# Reshaping a minibinder for a CoA-binding domain

A lone cysteine sits at this binding site, between a helix bearing valine, alanine and leucine and a set of more polar loops. It belongs to the target, a CoA-binding domain-containing protein from Pseudonocardiaceae.

Target sequence: MSDTATAERVLSEASTIAVVGLSRDPAKSAHSVPAAMQSAGFRVIPVHPSADVLLGERVYRSLADIPEHVDIVDVFRPSGEAAAVARDAAAIGATALWLQQGIISEEARTIAAEAGMDYVEDQCIAVVRALAGITR

Starting binder, 73 residues: GLEGYSRRELQQMARLVRFFAEQDRIQREAAARRRRDDDFDPGLSVPVMFAYWRKYFGDNPAAIALLRRALAA

Here is the predicted structure of the unmutated complex.
Amino acid sequence: MSDTATAERVLSEASTIAVVGLSRDPAKSAHSVPAAMQSAGFRVIPVHPSADVLLGERVYRSLADIPEHVDIVDVFRPSGEAAAVARDAAAIGATALWLQQGIISEEARTIAAEAGMDYVEDQCIAVVRALAGITR
Amino acid sequence: GLEGYSRRELQQMARLVRFFAEQDRIQREAAARRRRDDDFDPGLSVPVMFAYWRKYFGDNPAAIALLRRALAA
Repeated sequence: MSDTATAERVLSEASTIAVVGLSRDPAKSAHSVPAAMQSAGFRVIPVHPSADVLLGERVYRSLADIPEHVDIVDVFRPSGEAAAVARDAAAIGATALWLQQGIISEEARTIAAEAGMDYVEDQCIAVVRALAGITR
Repeated sequence: GLEGYSRRELQQMARLVRFFAEQDRIQREAAARRRRDDDFDPGLSVPVMFAYWRKYFGDNPAAIALLRRALAA
């Protein structure tokens, strides 16, 4: 299955997105992209080291703290941090790991494959949503 | 013009151009950057928007002009 087809399938099957690295700054894509996903009806769960509320949602310190199933772990962190996030996503049984544009990690890819997670890298989730017209 | 695109492609263009125009507007209208997060941002800048646009719709001048006009509004 092509990378584009995989990304569209993963997103079409998801409702709940945990966003690692959701930014406080509304001018940054790490804020406005998750906001666009939320506006489209997805359940966005922010993960951030210090913020308390983002996009009107309670913020968790780590993926492990999230008390519900996560379909997609969407990553807005540097490539060098992606493997650690992949391990955390695997540990909580997330369905898919999604690295935003410019974020590429062979180690994260391997971890996702070994854990049976779908894997997307170097692709903006909101672009895929817009192209496919997916809403919730 | 846009005669070479399928109906599905034209629908994709309409959805993506709306999304890009809104993201560009948000970026331009945002207040002074706050410094409470680290500075990492994968970026959905205008050059990145055109890179996605060319990836999905190619280098057709009318298609490029469509995005350019939407971002200029």

The binder meets the target with two helices and the loop between them. All structures and effects on binding described here come from computation, not experiment. Each mutant is made from, and compared with, the best design so far, called the current lead.

## 1. R7P+D37S

What does R7P+D37S do to the starting design? Binder R7, in helix 1, has no lasting contact, while loop residue D37 hydrogen-bonds to target S23, H48 and the R24 backbone and forms a salt bridge with R24.

Computed binding goes up, and this mutant becomes the current lead. P7 makes no stable contact, S37 rests against target D25, and binder D39 picks up hydrogen bonds to target S23 and the R24 backbone. The neighbouring aspartate may compensate for the lost one, but neither change can be credited alone.

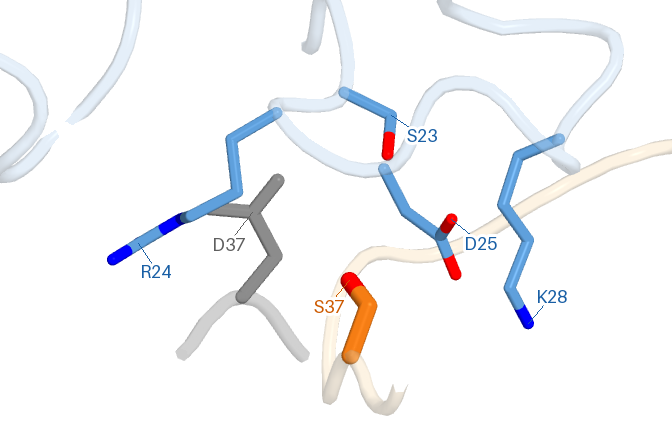
D37S near target S23, R24, D25 and K28, with the old binder overlaid on the new pose, the old side chain gray, the new one orange and target residues blue. Here and below, any dashes link polar atoms that lie close in one sampled model; the text goes by what most predictions agree on, which may be fewer bonds.

## 2. L16F

How does L16F fare in helix 1, where the leucine nestles against target V127 and L131?

It ranks far lower. The phenylalanine keeps L131 but loses V127. Both side chains are hydrophobic, so shape is the likely issue: a flat ring may fit less well than a branched leucine.

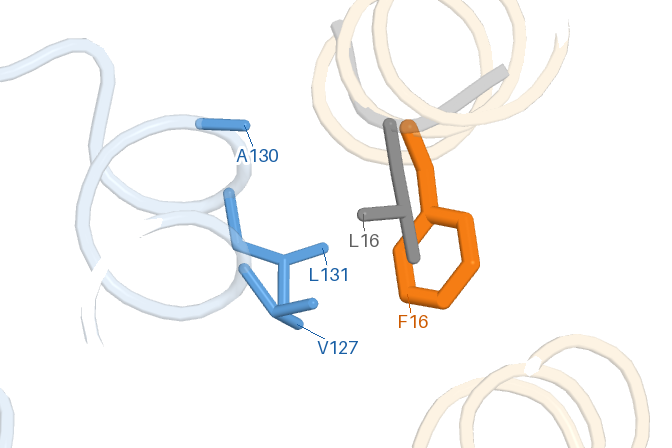
L16F beside target V127, A130 and L131.

## 3. R15N

What happens with R15N? This helix 1 arginine lies along target A130 and G133 and hydrogen-bonds to the L131 backbone.

Predicted affinity is lower. The asparagine bonds to the target's A130 backbone instead and gives up the packing, probably because it is too short to lie across the end of that helix.

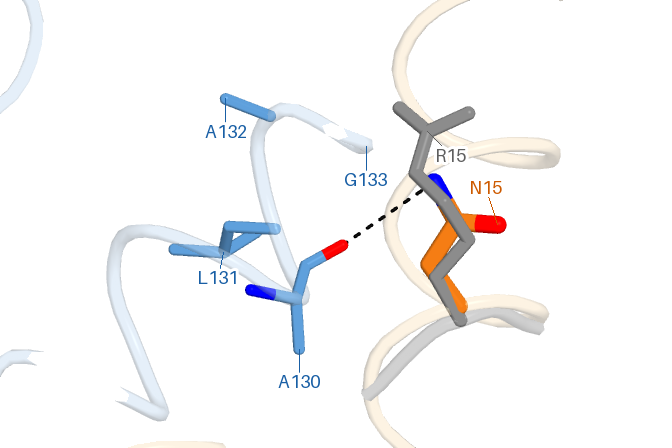
R15N with target A130, L131, A132 and G133.

## 4. A30G

What follows from A30G, which removes a helix 1 methyl group touching target A27?

The mutant ranks higher and takes over as the current lead. The glycine only grazes A27. In the binder's loop, F40 and P42 gain contact with target I103 and the P42 backbone bonds to target Q101, while contacts with target S23, R24 and D25 are lost. Less bulk may let the loop settle differently.

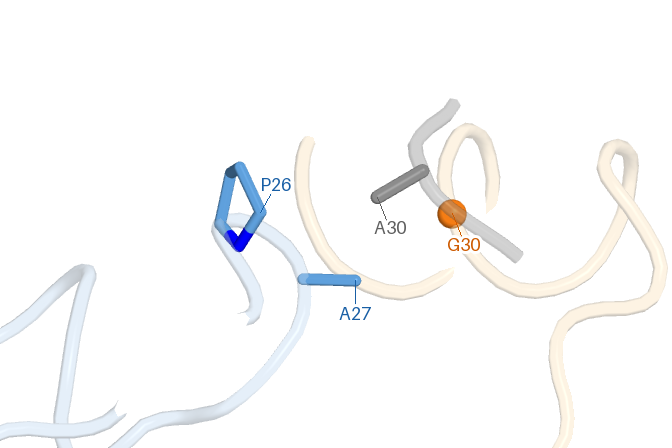
A30G next to target P26 and A27.

## 5. R33Y+D41S

What is the effect of R33Y+D41S? Binder R33, in helix 1, just brushes target A27, while loop residue D41 contacts target K28 and S29 and bonds to the S29 and A30 backbone.

Computed binding is about the same, so the current lead stays. Y33 finds no lasting partner. S41 keeps both backbone bonds and adds one to the target's S29 side chain, suggesting that another small polar residue can do this job.

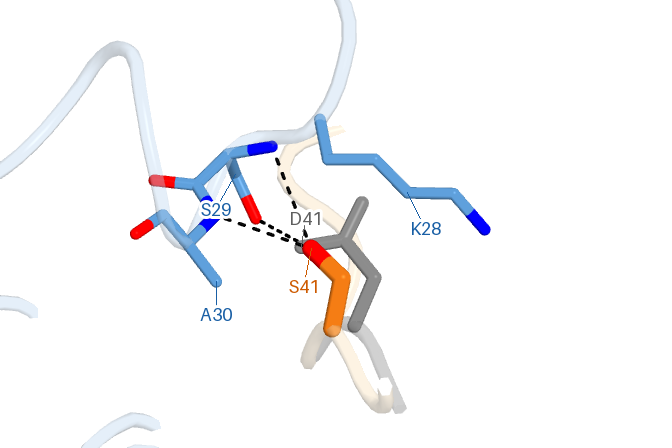
D41S against target K28, S29 and A30.

## 6. G30I+R35V

Where does G30I+R35V rank, given that binder G30 hardly meets target A27 and loop residue R35 has no stable contact?

It ranks lower. The isoleucine presses on target P26 and A27, and the valine skims target D25. Bulk at binder position 30 may hold the helix away, which would agree with A30G, though R35V could also be responsible.

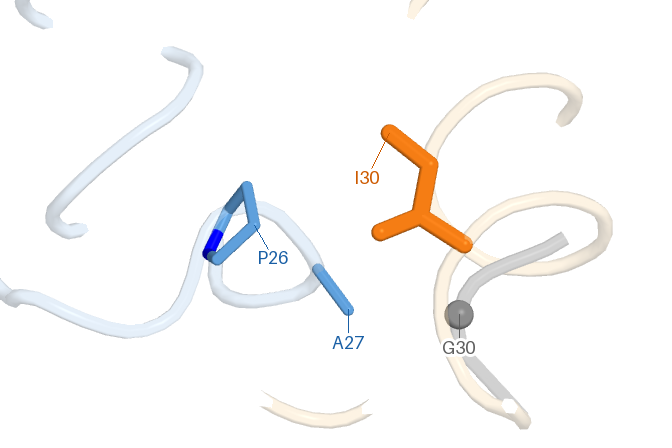
G30I facing target P26 and A27.

## 7. Y52W

What does Y52W do in helix 2? The tyrosine sits against target C124 and V127 and hydrogen-bonds to Q101 and the C124 backbone.

Computed binding goes down. Tryptophan still bonds to target Q101 and touches Q123 and V127, but both interactions with C124 disappear. The larger ring, lacking a hydroxyl, apparently cannot reproduce tyrosine's fit.

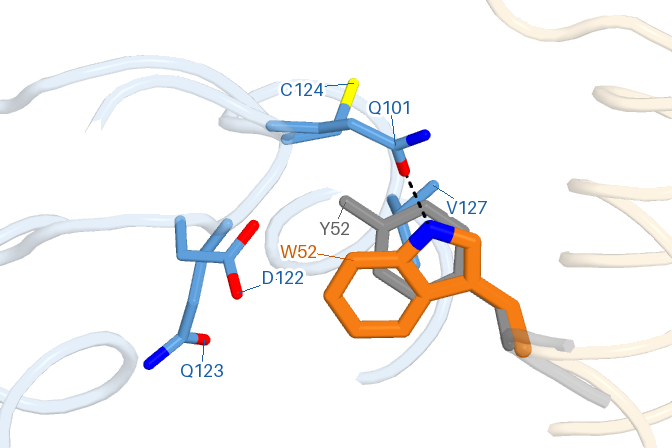
Y52W among target Q101, Q123, C124 and V127.

## 8. Y52K

And Y52K, which puts a flexible, charged chain where the tyrosine links target Q101, C124 and V127?

Predicted affinity is lower here too. Lysine reaches Q101 and V127 but not C124. Both replacements also cost binder P42 its bond to target Q101, so tyrosine may support the loop as well as engage the cysteine.

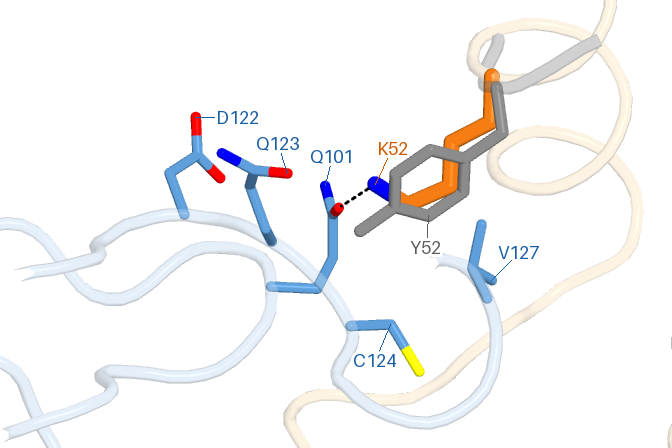
Y52K with target Q101, Q123, C124 and V127.

## 9. R15Y

How does R15Y compare, when the arginine covers target A130 and G133 and bonds to the A130 and L131 backbone?

The mutant ranks lower. Tyrosine preserves the packing but makes neither hydrogen bond. Together with R15N, this suggests that the position needs both reach and hydrogen-bond donors for the carbonyls exposed at the end of the target helix.

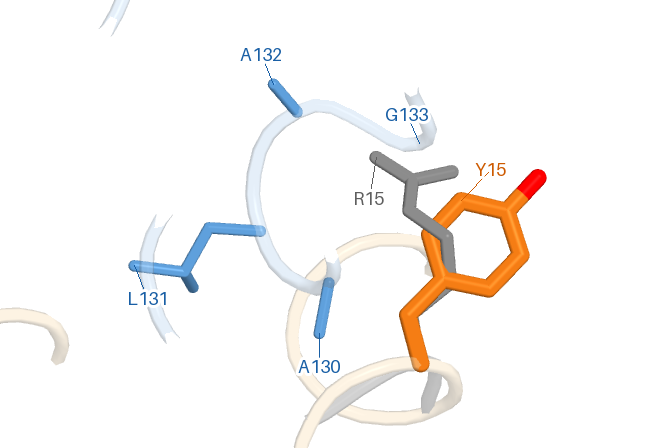
R15Y beside target A130, L131, A132 and G133.

## 10. I26F

What comes of I26F, at a helix 1 isoleucine that leans on target S32?

Computed binding goes down. The ring makes only glancing contact with target P26, A27 and S32, and binder L44 loses touch with target C124. Phenylalanine may be too large and rigid to settle here.

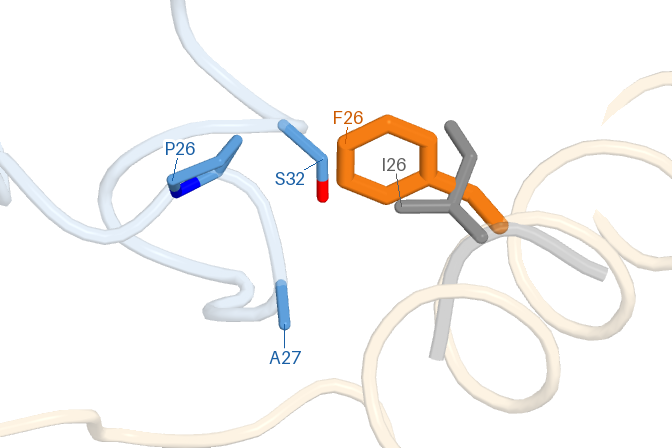
I26F near target P26, A27 and S32.

## 11. P42T

How does the loop respond to P42T? The proline contacts target F76 and I103, and its backbone bonds to Q101.

The ranking is essentially unchanged, and proline stays. Threonine keeps F76 and the Q101 bond, adds a bond to the Q101 backbone and loses I103. The polar gain may offset the lost packing.

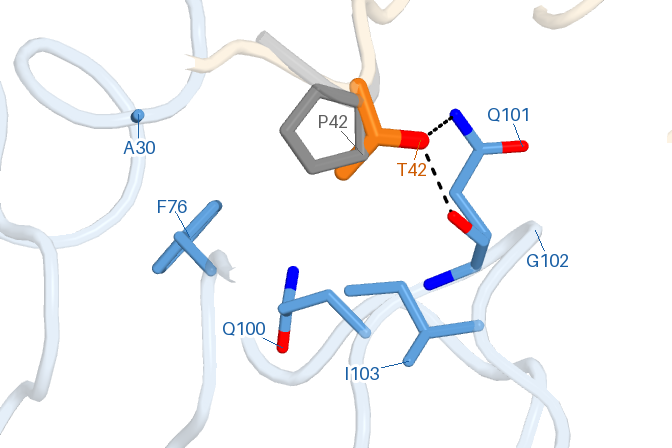
P42T amid target A30, F76, Q101 and I103.

## 12. R8K

What about R8K, at a helix 1 arginine that forms a salt bridge with target E8?

Predicted affinity holds about level, and the change is not kept. Lysine makes no persistent contact, while binder Y56 gains a hydrogen bond to target Q123. The salt bridge may be worth little, or the new bond may make up for it.

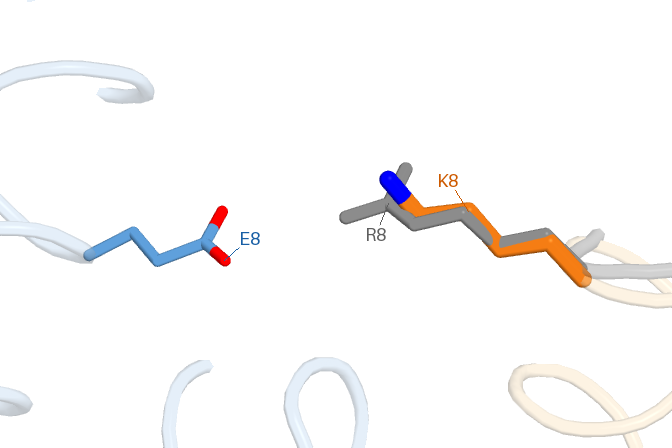
R8K opposite target E8.

## 13. I26L

What does I26L do by moving the branch point of the side chain resting on target S32?

It ranks about even with the current lead, which stays. Leucine meets target P26 and S32 only lightly. A looser S32 contact therefore seems insufficient to explain I26F, and the ring's size or shape is the likelier cause there.

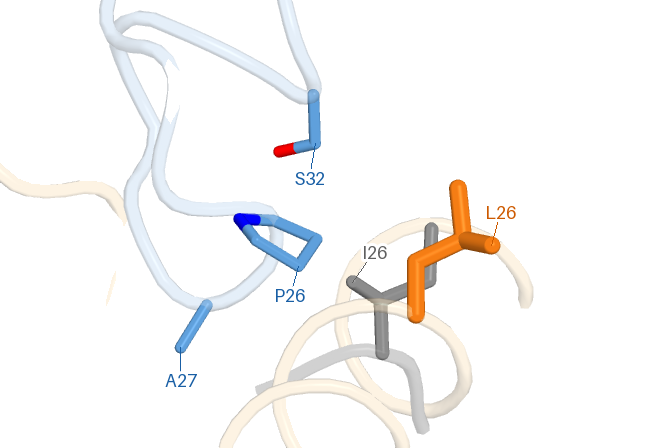
I26L alongside target P26, A27 and S32.

## 14. F19R+L44M

How does F19R+L44M fare? Binder F19, in helix 1, covers target A126, V127 and A130, while loop residue L44 touches target C124 and bonds through its backbone to S29.

Computed binding goes down sharply. The mutant cannot be placed reliably on the target, so its contacts are unknown. A charge on that hydrophobic patch is a plausible cause, but the methionine's share cannot be separated.

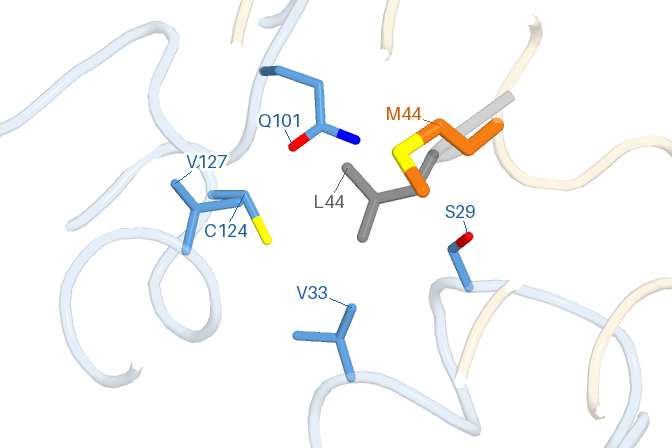
L44M, overlaid on the earlier design's pose, with target S29, V33, Q101, C124 and V127.

## 15. R35K+F40Y

What results from the loop changes R35K+F40Y? Binder R35 has no regular partner, and F40 lies against target F76, R77, P78 and I103.

Predicted affinity is much the same, and neither change is carried forward. The lysine grazes target D25, and the tyrosine keeps all of the old ring's partners except I103. Either aromatic ring seems able to cover this surface.

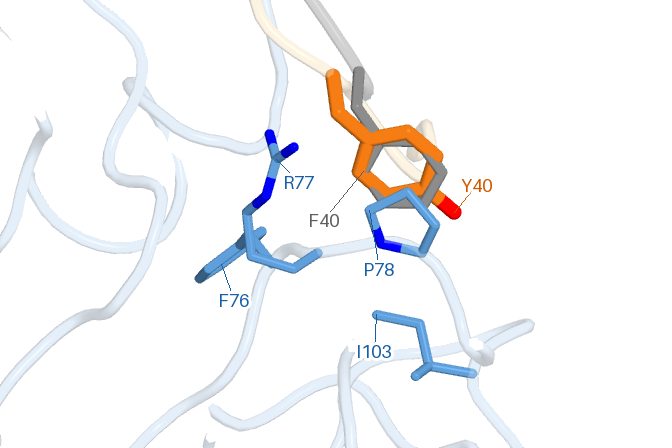
F40Y against target F76, R77, P78 and I103.

## 16. L16D+I26R

Where does L16D+I26R land? In helix 1, L16 contacts target V127 and L131, and I26 contacts target S32.

It ranks far lower, and no trustworthy bound arrangement emerges. Burying an aspartate against hydrophobic side chains would be costly and may explain this, although the arginine could contribute.

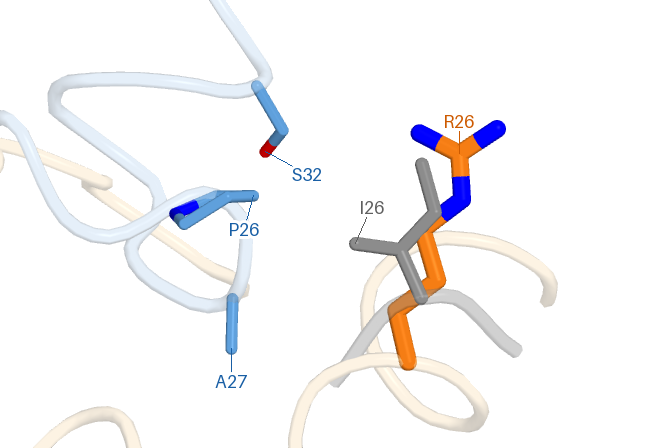
I26R, overlaid on the earlier design's pose, near target P26, A27 and S32.

## 17. P42V

What happens with P42V, where the loop proline touches target F76 and I103 and makes a backbone bond to Q101?

Computed binding hardly moves, and the current lead stays. Valine keeps all of those interactions. As with threonine, a compact side chain appears to serve without proline's ring.

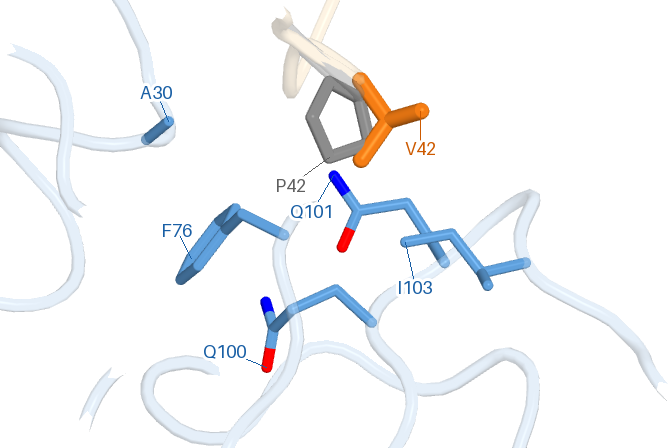
P42V among target A30, F76, Q100, Q101 and I103.

## The overall best design

Which design comes out on top? It is mutant 4, carrying R7P+D37S+A30G. Its predicted affinity is far higher than the starting design's, and its interface is modelled with confidence.

Final sequence: GLEGYSPRELQQMARLVRFFAEQDRIQREGAARRRRSDDFDPGLSVPVMFAYWRKYFGDNPAAIALLRRALAA

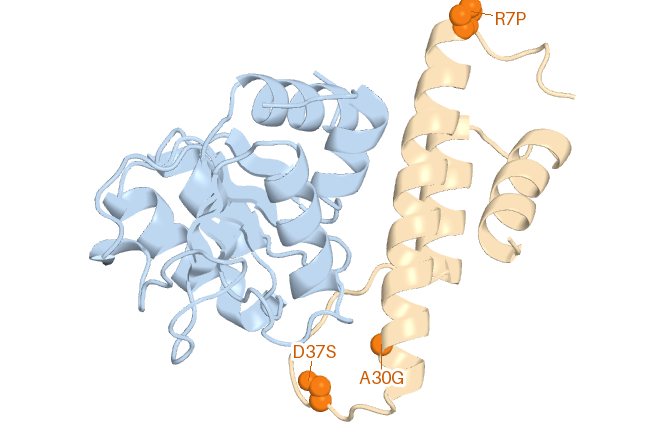
The final complex, with the target pale blue, the binder pale orange and side chains that differ from the start as orange spheres.

## What does this target want from a binder?

Along the target helix from A126 to L131, the predictions favor well-fitted hydrophobic residues, with leucine at binder position 16 and phenylalanine at 19. They prefer arginine at 15, which both packs and bonds to the backbone at that helix's end, and tyrosine at 52, which connects target Q101, C124 and V127.

The binder's loop has more latitude in the models. It accepts phenylalanine or tyrosine at 40 over target F76, R77 and P78, aspartate or serine at 41 for the target's S29 and A30 backbone, and proline, threonine or valine at 42. Near target P26, A27 and S32, the predictions favor glycine at binder position 30 and isoleucine or leucine at 26.

They disfavor phenylalanine at binder positions 16 and 26, asparagine or tyrosine at 15, and tryptophan or lysine at 52. Bulk at 30 and charge at 16 or 19 also look best avoided, though that evidence comes from paired changes.